# Mutational analysis of a minibinder against an anti-sigma factor antagonist

The starting design is a 66-residue minibinder that lays its second helix across a mostly helical surface of an anti-sigma factor antagonist from Eubacteriales. All structures and binding outcomes here are computed, not measured.

Target sequence: MLLKKDRRGSGLGSLEIKKQRNILIVSIYGEFDLSAADYCRRDIDQKMREYGAKHILFDLDGVTFIDSSGLGVILGRYRKVTEQGGKVAISNASPKILRILELAGLSRLISIYPDASNALRQLA

Starting binder sequence: NLKELKKFFRSIAKELLRTAKKIKSSGDDGDDDGDALEDAAFLLSLILKNAKAKIAEEEEKEKKKQ

This is the structural model for those sequences.
């Protein structure tokens, strides 16, 4: 399922999940909203178990829109990961997306970096 | 007013979390609805905490001006 597109079409572009060391890198493209939330939640949780990762990096470079459902997916994974002693980071949020993260309060909980390289260094 | 509004949304967050726990405990493991409700409850709680922190910051600013 690494490169398969969501069959929904114009909303979610794709979800890509890979592992680098103990870090699960979750790349989201398109709209991160109610239509994508259940799929993203399931696939992230499955890959965390399958790969045995400890940390998560959410790469939001491709995200054009996020709502409360998408924010919930991020927060829920943050709570699960930190309960197990892991860390969560966000990278590449556009100014629009960053403002939403700040308004919701996620920026107080989760470190946000301008690019993935910075985030990966801090998670290691 | 803002105080009453925060109490109202806080009670909604508690109800969402309680409902999510019932759904998950009914033996429907991996139920998307239960997971979504739990995530929603935690998000609402976070938003309320963040709003409270911002109000406290504004109150500190007002004290310094006086």
């Amino acid at each position: 399922m690494l490169l398969k597109k969501d069959r929904r079409g114009s909303g979610l572009g794709s979800l890509e999940i890979k592992k680098q060391r103990n870090i699960l890198i979750v790349s989201i493209y398109g709209e991160f909203d109610l239509s994508a939330a259940d799929y993203c939640r399931r696939d992230i949780d499955q890959k965390m178990r399958e790969y045995g990762a400890k940390h998560i990096l959410f790469d939001l470079d491709g995200v054009t829109f996020i709502d409360s459902s998408g924010l919930g997916v991020i927060l829920g994974r943050y709570r699960k990961v930190t309960e197990q002693g892991g860390k969560v980071a966000i990278s590449n949020a556009s100014p629009k997306i960053l403002r939403i993260l700040e308004l919701a309060g996620l920026s107080r909980l989760i470190s946000i970096y301008p690019d993935a390289s910075n985030a990966l260094r801090q998670l290691a | 007013n803002l105080k009453e509004l925060k109490k109202f949304f806080r009670s909604i967050a508690k109800e969402l979390l309680r409902t999510a726990k019932k759904i998950k405990s009914s033996g429907d493991d991996g139920d998307d609805d239960g997971d979504a409700l739990e995530d929603a409850a935690f998000l609402l709680s976070l938003i309320l905490k963040n709003a409270k922190a911002k109000i406290a910051e504004e109150e500190e600013k007002e004290k310094k001006k006086q």

Binder Phe42, Leu43, Leu46 and Ile47 cover a hydrophobic patch around target Leu71, Leu75, Ala104 and Leu106. On one side, binder Asp39 forms salt bridges with target Arg41 and Arg77. On the other, binder Asn50 hydrogen-bonds to target Arg108 and the backbone of Glu102 and Leu103. Each variant is built on and compared with the incumbent, the best design so far.

1. Combining Ser11→Asp, Ser45→Pro and Asn50→Thr seems to enhance predicted affinity. Binder position 50 trades its hydrogen bonds for packing against target Leu103, Ala104 and Gly105. Binder Asp11 only grazes the target, and Pro45 makes no lasting contact. The pose shifts, bringing binder Lys7 and Phe8 onto the target's N-terminus, while target Arg108 loses both a like-charge neighbour and a salt bridge. No single mutation can be credited, and all three are carried forward.

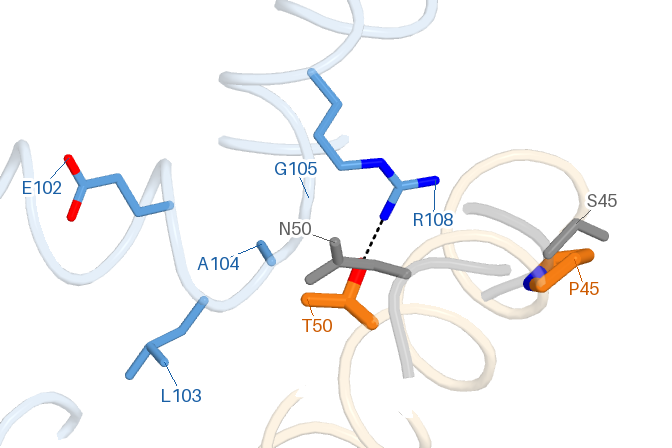
Asn50→Thr and Ser45→Pro are shown with target Leu103, Ala104 and Gly105, with old side chains gray, new ones orange and target residues blue. Here and below, any dashes link polar atoms that lie close in one sampled model; only those that persist from model to model count as bonds in the text.

2. If Lys7→Leu, Ala36→Asp and Leu43→Val are applied, binding is expected to fall sharply. The variant cannot be placed reliably, so explanations rest on the incumbent. There, binder Leu43 rests against target Ser68, Leu71 and Leu75, which the shorter valine may not reach. Binder Asp36 could also repel target Asp38.

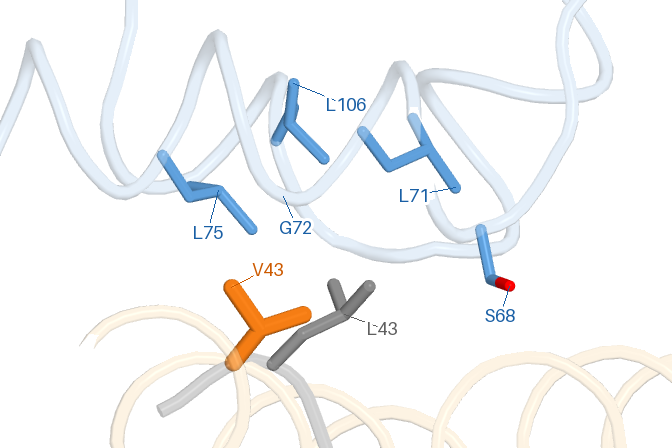
Leu43→Val is shown with target Ser68, Leu71 and Leu75.

3. Modelled binding after Lys7→Thr, Ala36→Arg and Asp39→Tyr is much weaker. No dependable pose emerges. A neutral tyrosine cannot reproduce the salt bridges from binder Asp39 to target Arg41 and Arg77, a plausible cause that the accompanying mutations leave unproven.

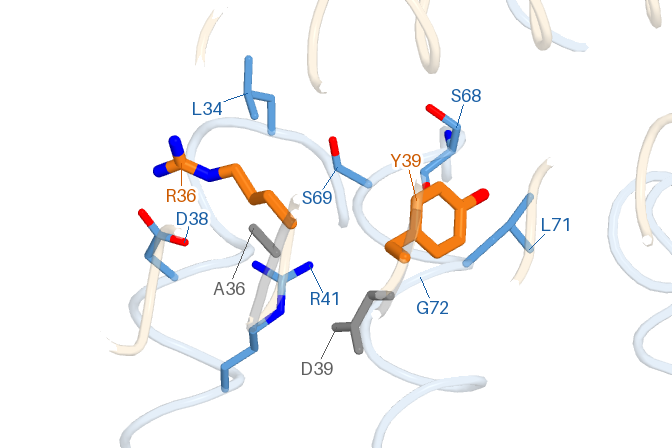
Asp39→Tyr and Ala36→Arg are overlaid on the earlier pose, with target Asp38, Arg41 and Gly72.

4. With Phe42→Tyr, Ile47→Met and Thr50→Ser, predicted binding goes down steeply. Binder Tyr42 still lies against target Leu75 and Arg79, but binder Met47 only brushes target Ala104. Binder Ser50 exchanges threonine's packing for a hydrogen bond to the target Leu103 backbone, and binder Lys7 leaves target Met1. Loosening two neighbouring contacts around target Ala104 may account for the loss.

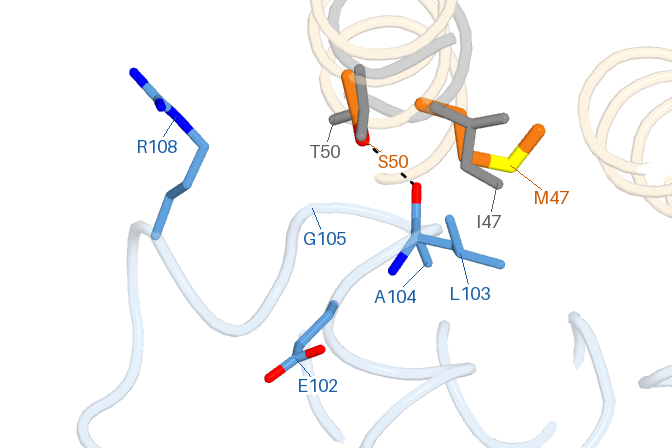
Thr50→Ser and Ile47→Met are shown with target Leu103 and Ala104.

5. Introducing Asp32→Glu, Asp39→Ser and Leu46→Asp seems to diminish computed affinity greatly. The pose is uncertain. Binder Leu46 had nestled among target Leu75, Gly105, Leu106 and Leu109, where a carboxylate would probably be costly to bury. Serine also removes the charge that paired binder position 39 with two target arginines.

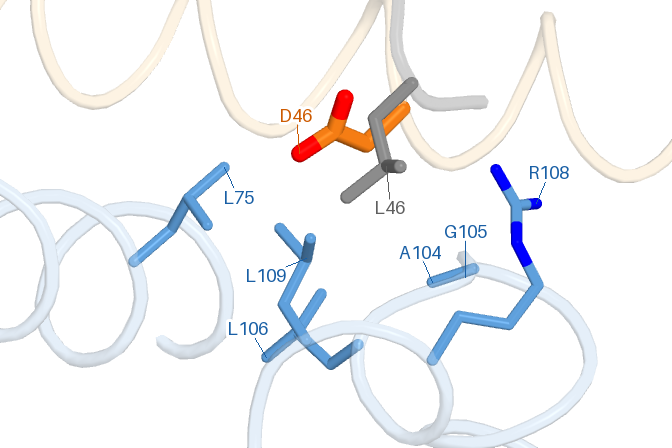
Leu46→Asp is overlaid on the earlier pose, with target Leu75, Leu106 and Leu109.

6. If the binder receives Asp32→Met, Ala36→Glu and Lys54→Val, predicted binding drops substantially. No reliable complex results, although like-charge pairings of binder Asp32 and Lys54 with target Asp38 and Arg99 are removed. Binder Glu36 may introduce fresh repulsion with target Asp38, and methionine cannot retain the salt bridge to target Arg42.

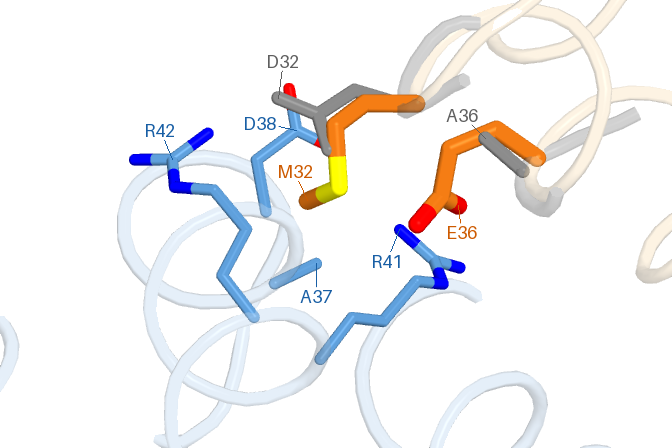
Ala36→Glu and Asp32→Met are overlaid on the earlier pose, with target Asp38, Arg41 and Arg42.

7. Predicted binding after Asp32→Phe, Phe42→Ser and Thr50→Ser is stronger. Binder Phe32 makes no persistent contact, giving up both the salt bridge to target Arg42 and the like charge near target Asp38. Binder Ser42 maintains packing against target Leu75 and Arg79 and adds a hydrogen bond to that arginine, suggesting that this site suits a small polar group. Binder Ser50 again bonds to the target Leu103 backbone, so serine alone is unlikely to explain variant 4. This variant becomes the incumbent.

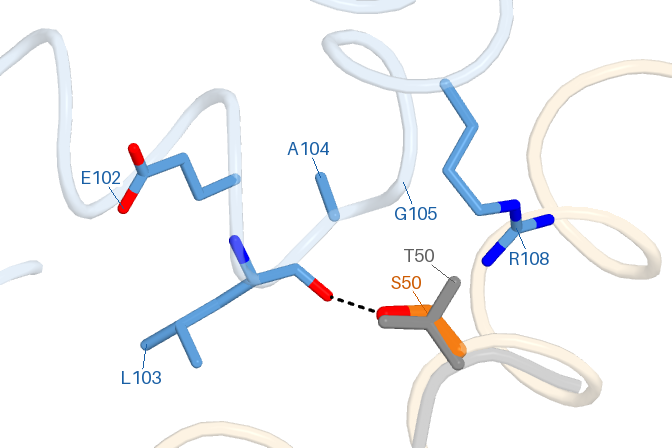
Thr50→Ser is shown with target Leu103, Ala104 and Gly105.

8. With Asp35→Tyr, Ser42→Trp and Ser50→Leu, modelled binding goes down markedly. The binder has no well-defined placement. Its Asp35 had formed salt bridges with target Arg77 and Lys80, and its two serines had hydrogen-bonded to target Arg79 and Leu103. The bulkier replacements probably forfeit these interactions and may crowd the interface.

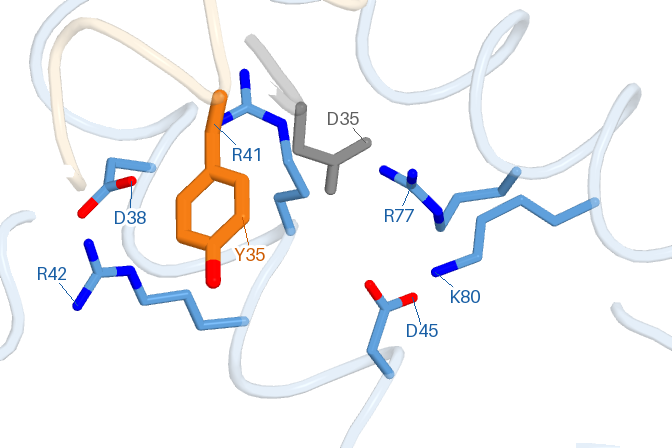
Asp35→Tyr is shown with target Arg41, Arg77 and Lys80.

9. Combining Phe9→Asn, Leu46→Val and Ile47→Val seems to diminish predicted affinity severely. In the incumbent, binder Phe9 touches target Leu103, binder Ile47 meets target Ala104, and binder Leu46 sits in the leucine cluster. Shrinking all three likely leaves this hydrophobic surface poorly covered, though no trustworthy pose confirms it.

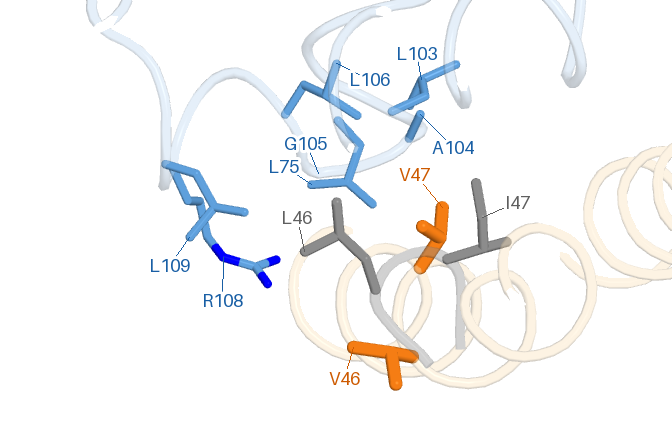
Leu46→Val and Ile47→Val are overlaid on the earlier pose, with target Leu75, Ala104 and Leu106.

10. If Lys7→Val, Lys22→Trp and Asp39→His are applied, binding is expected to decline steeply. The docking geometry is unresolved. Mostly neutral histidine is presumably a poor partner for target Arg41 and Arg77, and the binder lysines' contacts with target Met1 and Leu34 may also be disturbed.

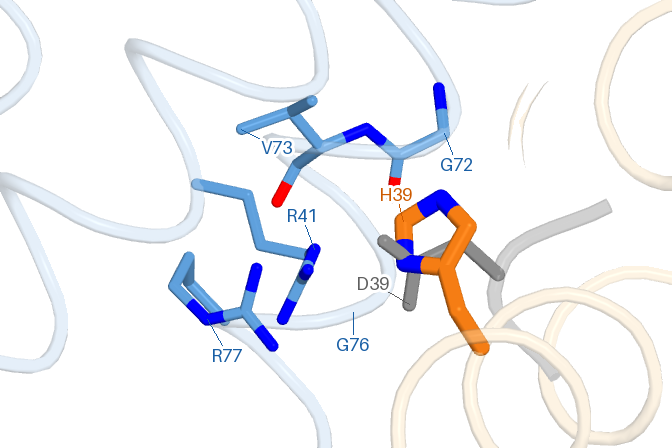
Asp39→His is shown with target Arg41, Gly72 and Arg77.

11. Computed binding after Ala36→Ile, Asp39→Pro and Leu46→Thr is far weaker. No convincing pose is found. Proline removes the charge facing target Arg41 and Arg77 and may distort the binder helix, while threonine offers the target's leucine cluster less hydrophobic surface.

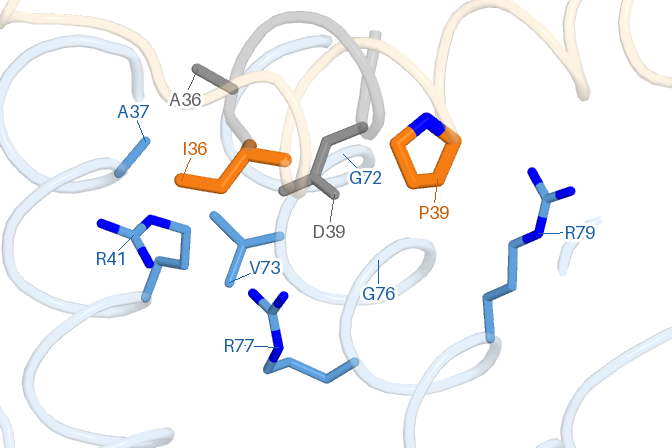
Asp39→Pro and Ala36→Ile are shown with target Arg41 and Arg77.

12. With Lys7→Gln, Lys22→Ala and Asp33→Ala, predicted binding goes down heavily. The binder cannot be positioned with confidence. Removing its Asp33 from beside target Asp38 should ease repulsion, so that contact does not explain the result. Lost lysine packing against target Met1 or Leu34 might contribute.

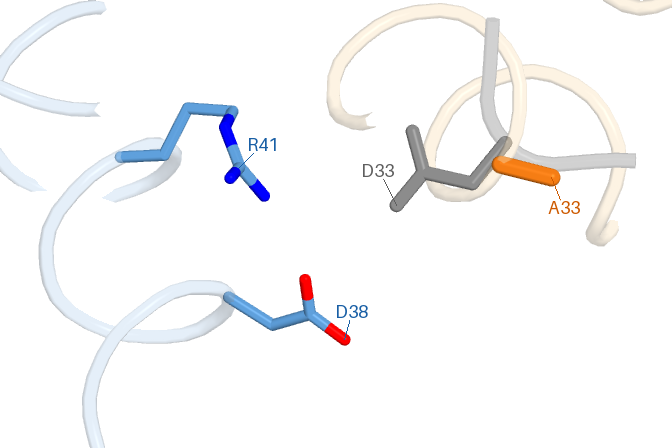
Asp33→Ala is shown with target Asp38 and Arg41.

13. Introducing Ser42→Asp, Lys49→Glu and Glu60→Ala seems to leave predicted affinity roughly intact. Binder Asp42 touches target Leu75 but loses contact with target Arg79, despite their opposite charges. Replacing binder Lys49 removes a like charge near target Arg108, which may compensate, while binder position 60 remains outside the interface. The incumbent is retained.

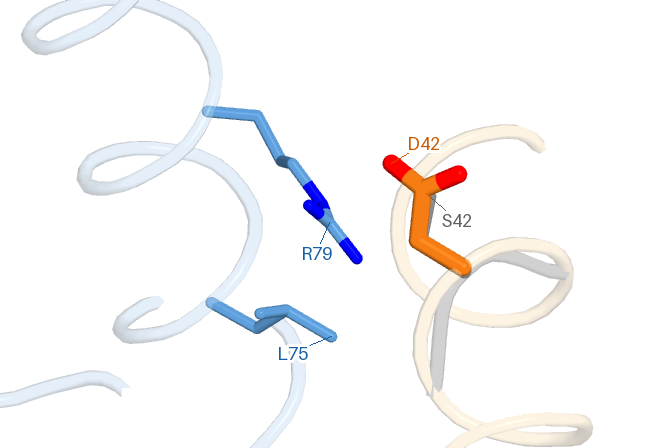
Ser42→Asp is shown with target Leu75 and Arg79.

14. If the binder receives Glu38→Lys, Ser42→Leu and Ser50→Val, modelled binding falls a long way. Leucine and valine still touch target Arg79 and Leu103, respectively, but lack the serines' hydrogen bonds, a possible source of the loss. Binder Lys38 makes no stable contact, and binder Lys7 and Phe8 disengage from the target's N-terminus.

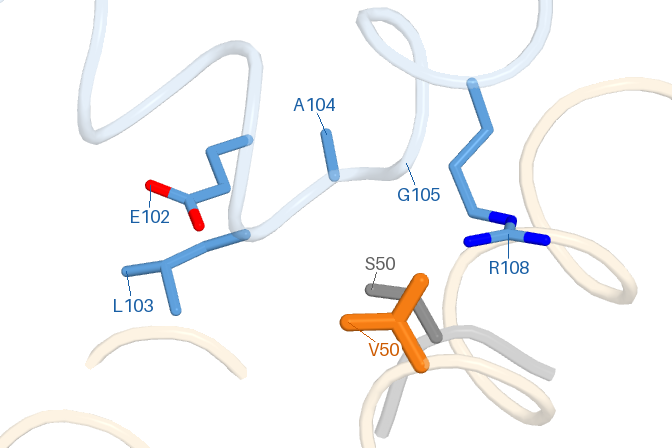
Ser50→Val is shown with target Leu103, Ala104 and Gly105.

15. Predicted binding after Ile12→Met, Leu16→Ile and Thr19→Arg is stronger. All three lie in the binder's first helix. Where Thr19 only skimmed the surface, the longer arginine lies against target Leu34, forms a salt bridge with target Asp38 and hydrogen-bonds to target Ser69. Binder Met12 exchanges target Leu3 for Leu71, and both it and binder Ile16 retain contact with target Ser68. Elsewhere, binder Glu38 gains a salt bridge to target Arg79, while some packing is lost, including that of binder Lys7. The arginine is a plausible contributor, but its effect is not isolated. All three mutations are carried forward.

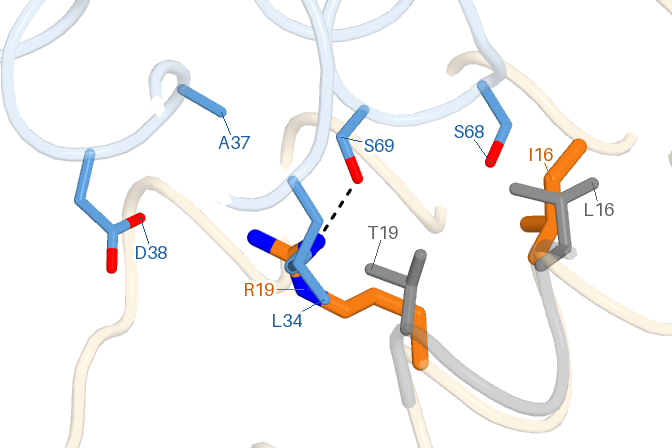
Thr19→Arg and Leu16→Ile are shown with target Leu34, Asp38, Ser68 and Ser69.

16. With Asp39→Asn, Ser42→Asp and Ala53→Ile, computed binding goes down sharply. The pose is indeterminate. Asparagine resembles aspartate in shape, suggesting that target Arg41 and Arg77 need the charge itself. However, binder Ser42 and its hydrogen bond are replaced at the same time, as is the noncontacting Ala53.

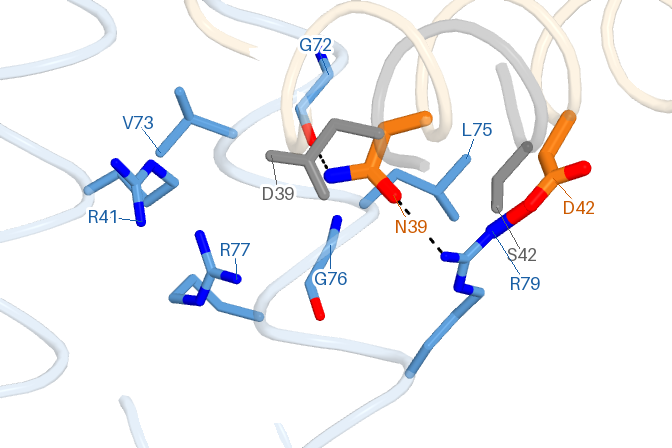
Asp39→Asn and Ser42→Asp are overlaid on the earlier pose, with target Arg41, Arg77 and Arg79.

17. Combining Asn1→Ser, Ala13→Ile and Ser42→Asp seems to diminish predicted affinity greatly. Binder Asp42 stays against target Leu75 and Arg79 without serine's hydrogen bond, and binder Asp35 regains contact with target Arg41. Binder positions 1 and 13 have no steady target partner. Since variant 13 tolerates Ser42→Asp, the contacts do not explain so large a loss.

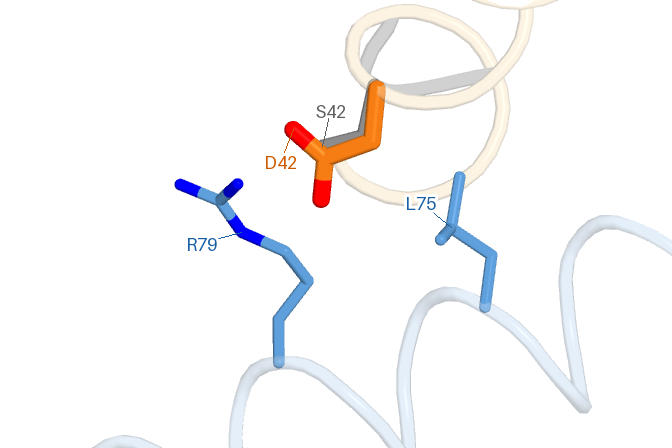
Ser42→Asp is shown with target Leu75 and Arg79.

The best design is variant 15, which also inherits mutations from variants 1 and 7 and is predicted to bind far better than the start, with a confidently modelled interface.

Final binder sequence: NLKELKKFFRDMAKEILRRAKKIKSSGDDGDFDGDALEDAASLLPLILKSAKAKIAEEEEKEKKKQ

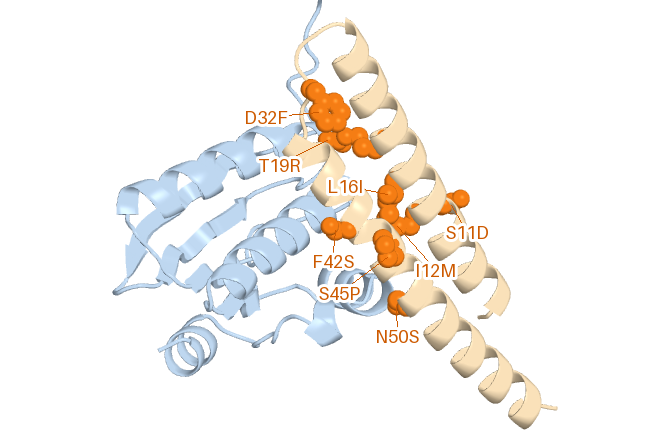
The final complex is shown with the target pale blue, the binder pale orange and side chains that differ from the start as orange spheres.

The predictions favor a hydrophobic centre flanked by matched polar groups. On the binder's second helix, Leu43, Leu46 and Ile47 cover the target's leucine-rich patch, while Asp39 pairs with target Arg41 and Arg77. Small hydrogen-bonding side chains at binder positions 42 and 50 suit target Arg79 and the Leu103 backbone. The binder's first helix adds nonpolar packing through Phe8, Phe9, Met12 and Ile16, and a long, positive side chain at position 19 reaches target Asp38.

The predictions disfavor variants that neutralize binder position 39, put shorter or polar residues at 43 or 46, place an acid at 36, or replace both serines at 42 and 50 with hydrophobic groups. Because every variant combines mutations, these preferences remain inferences.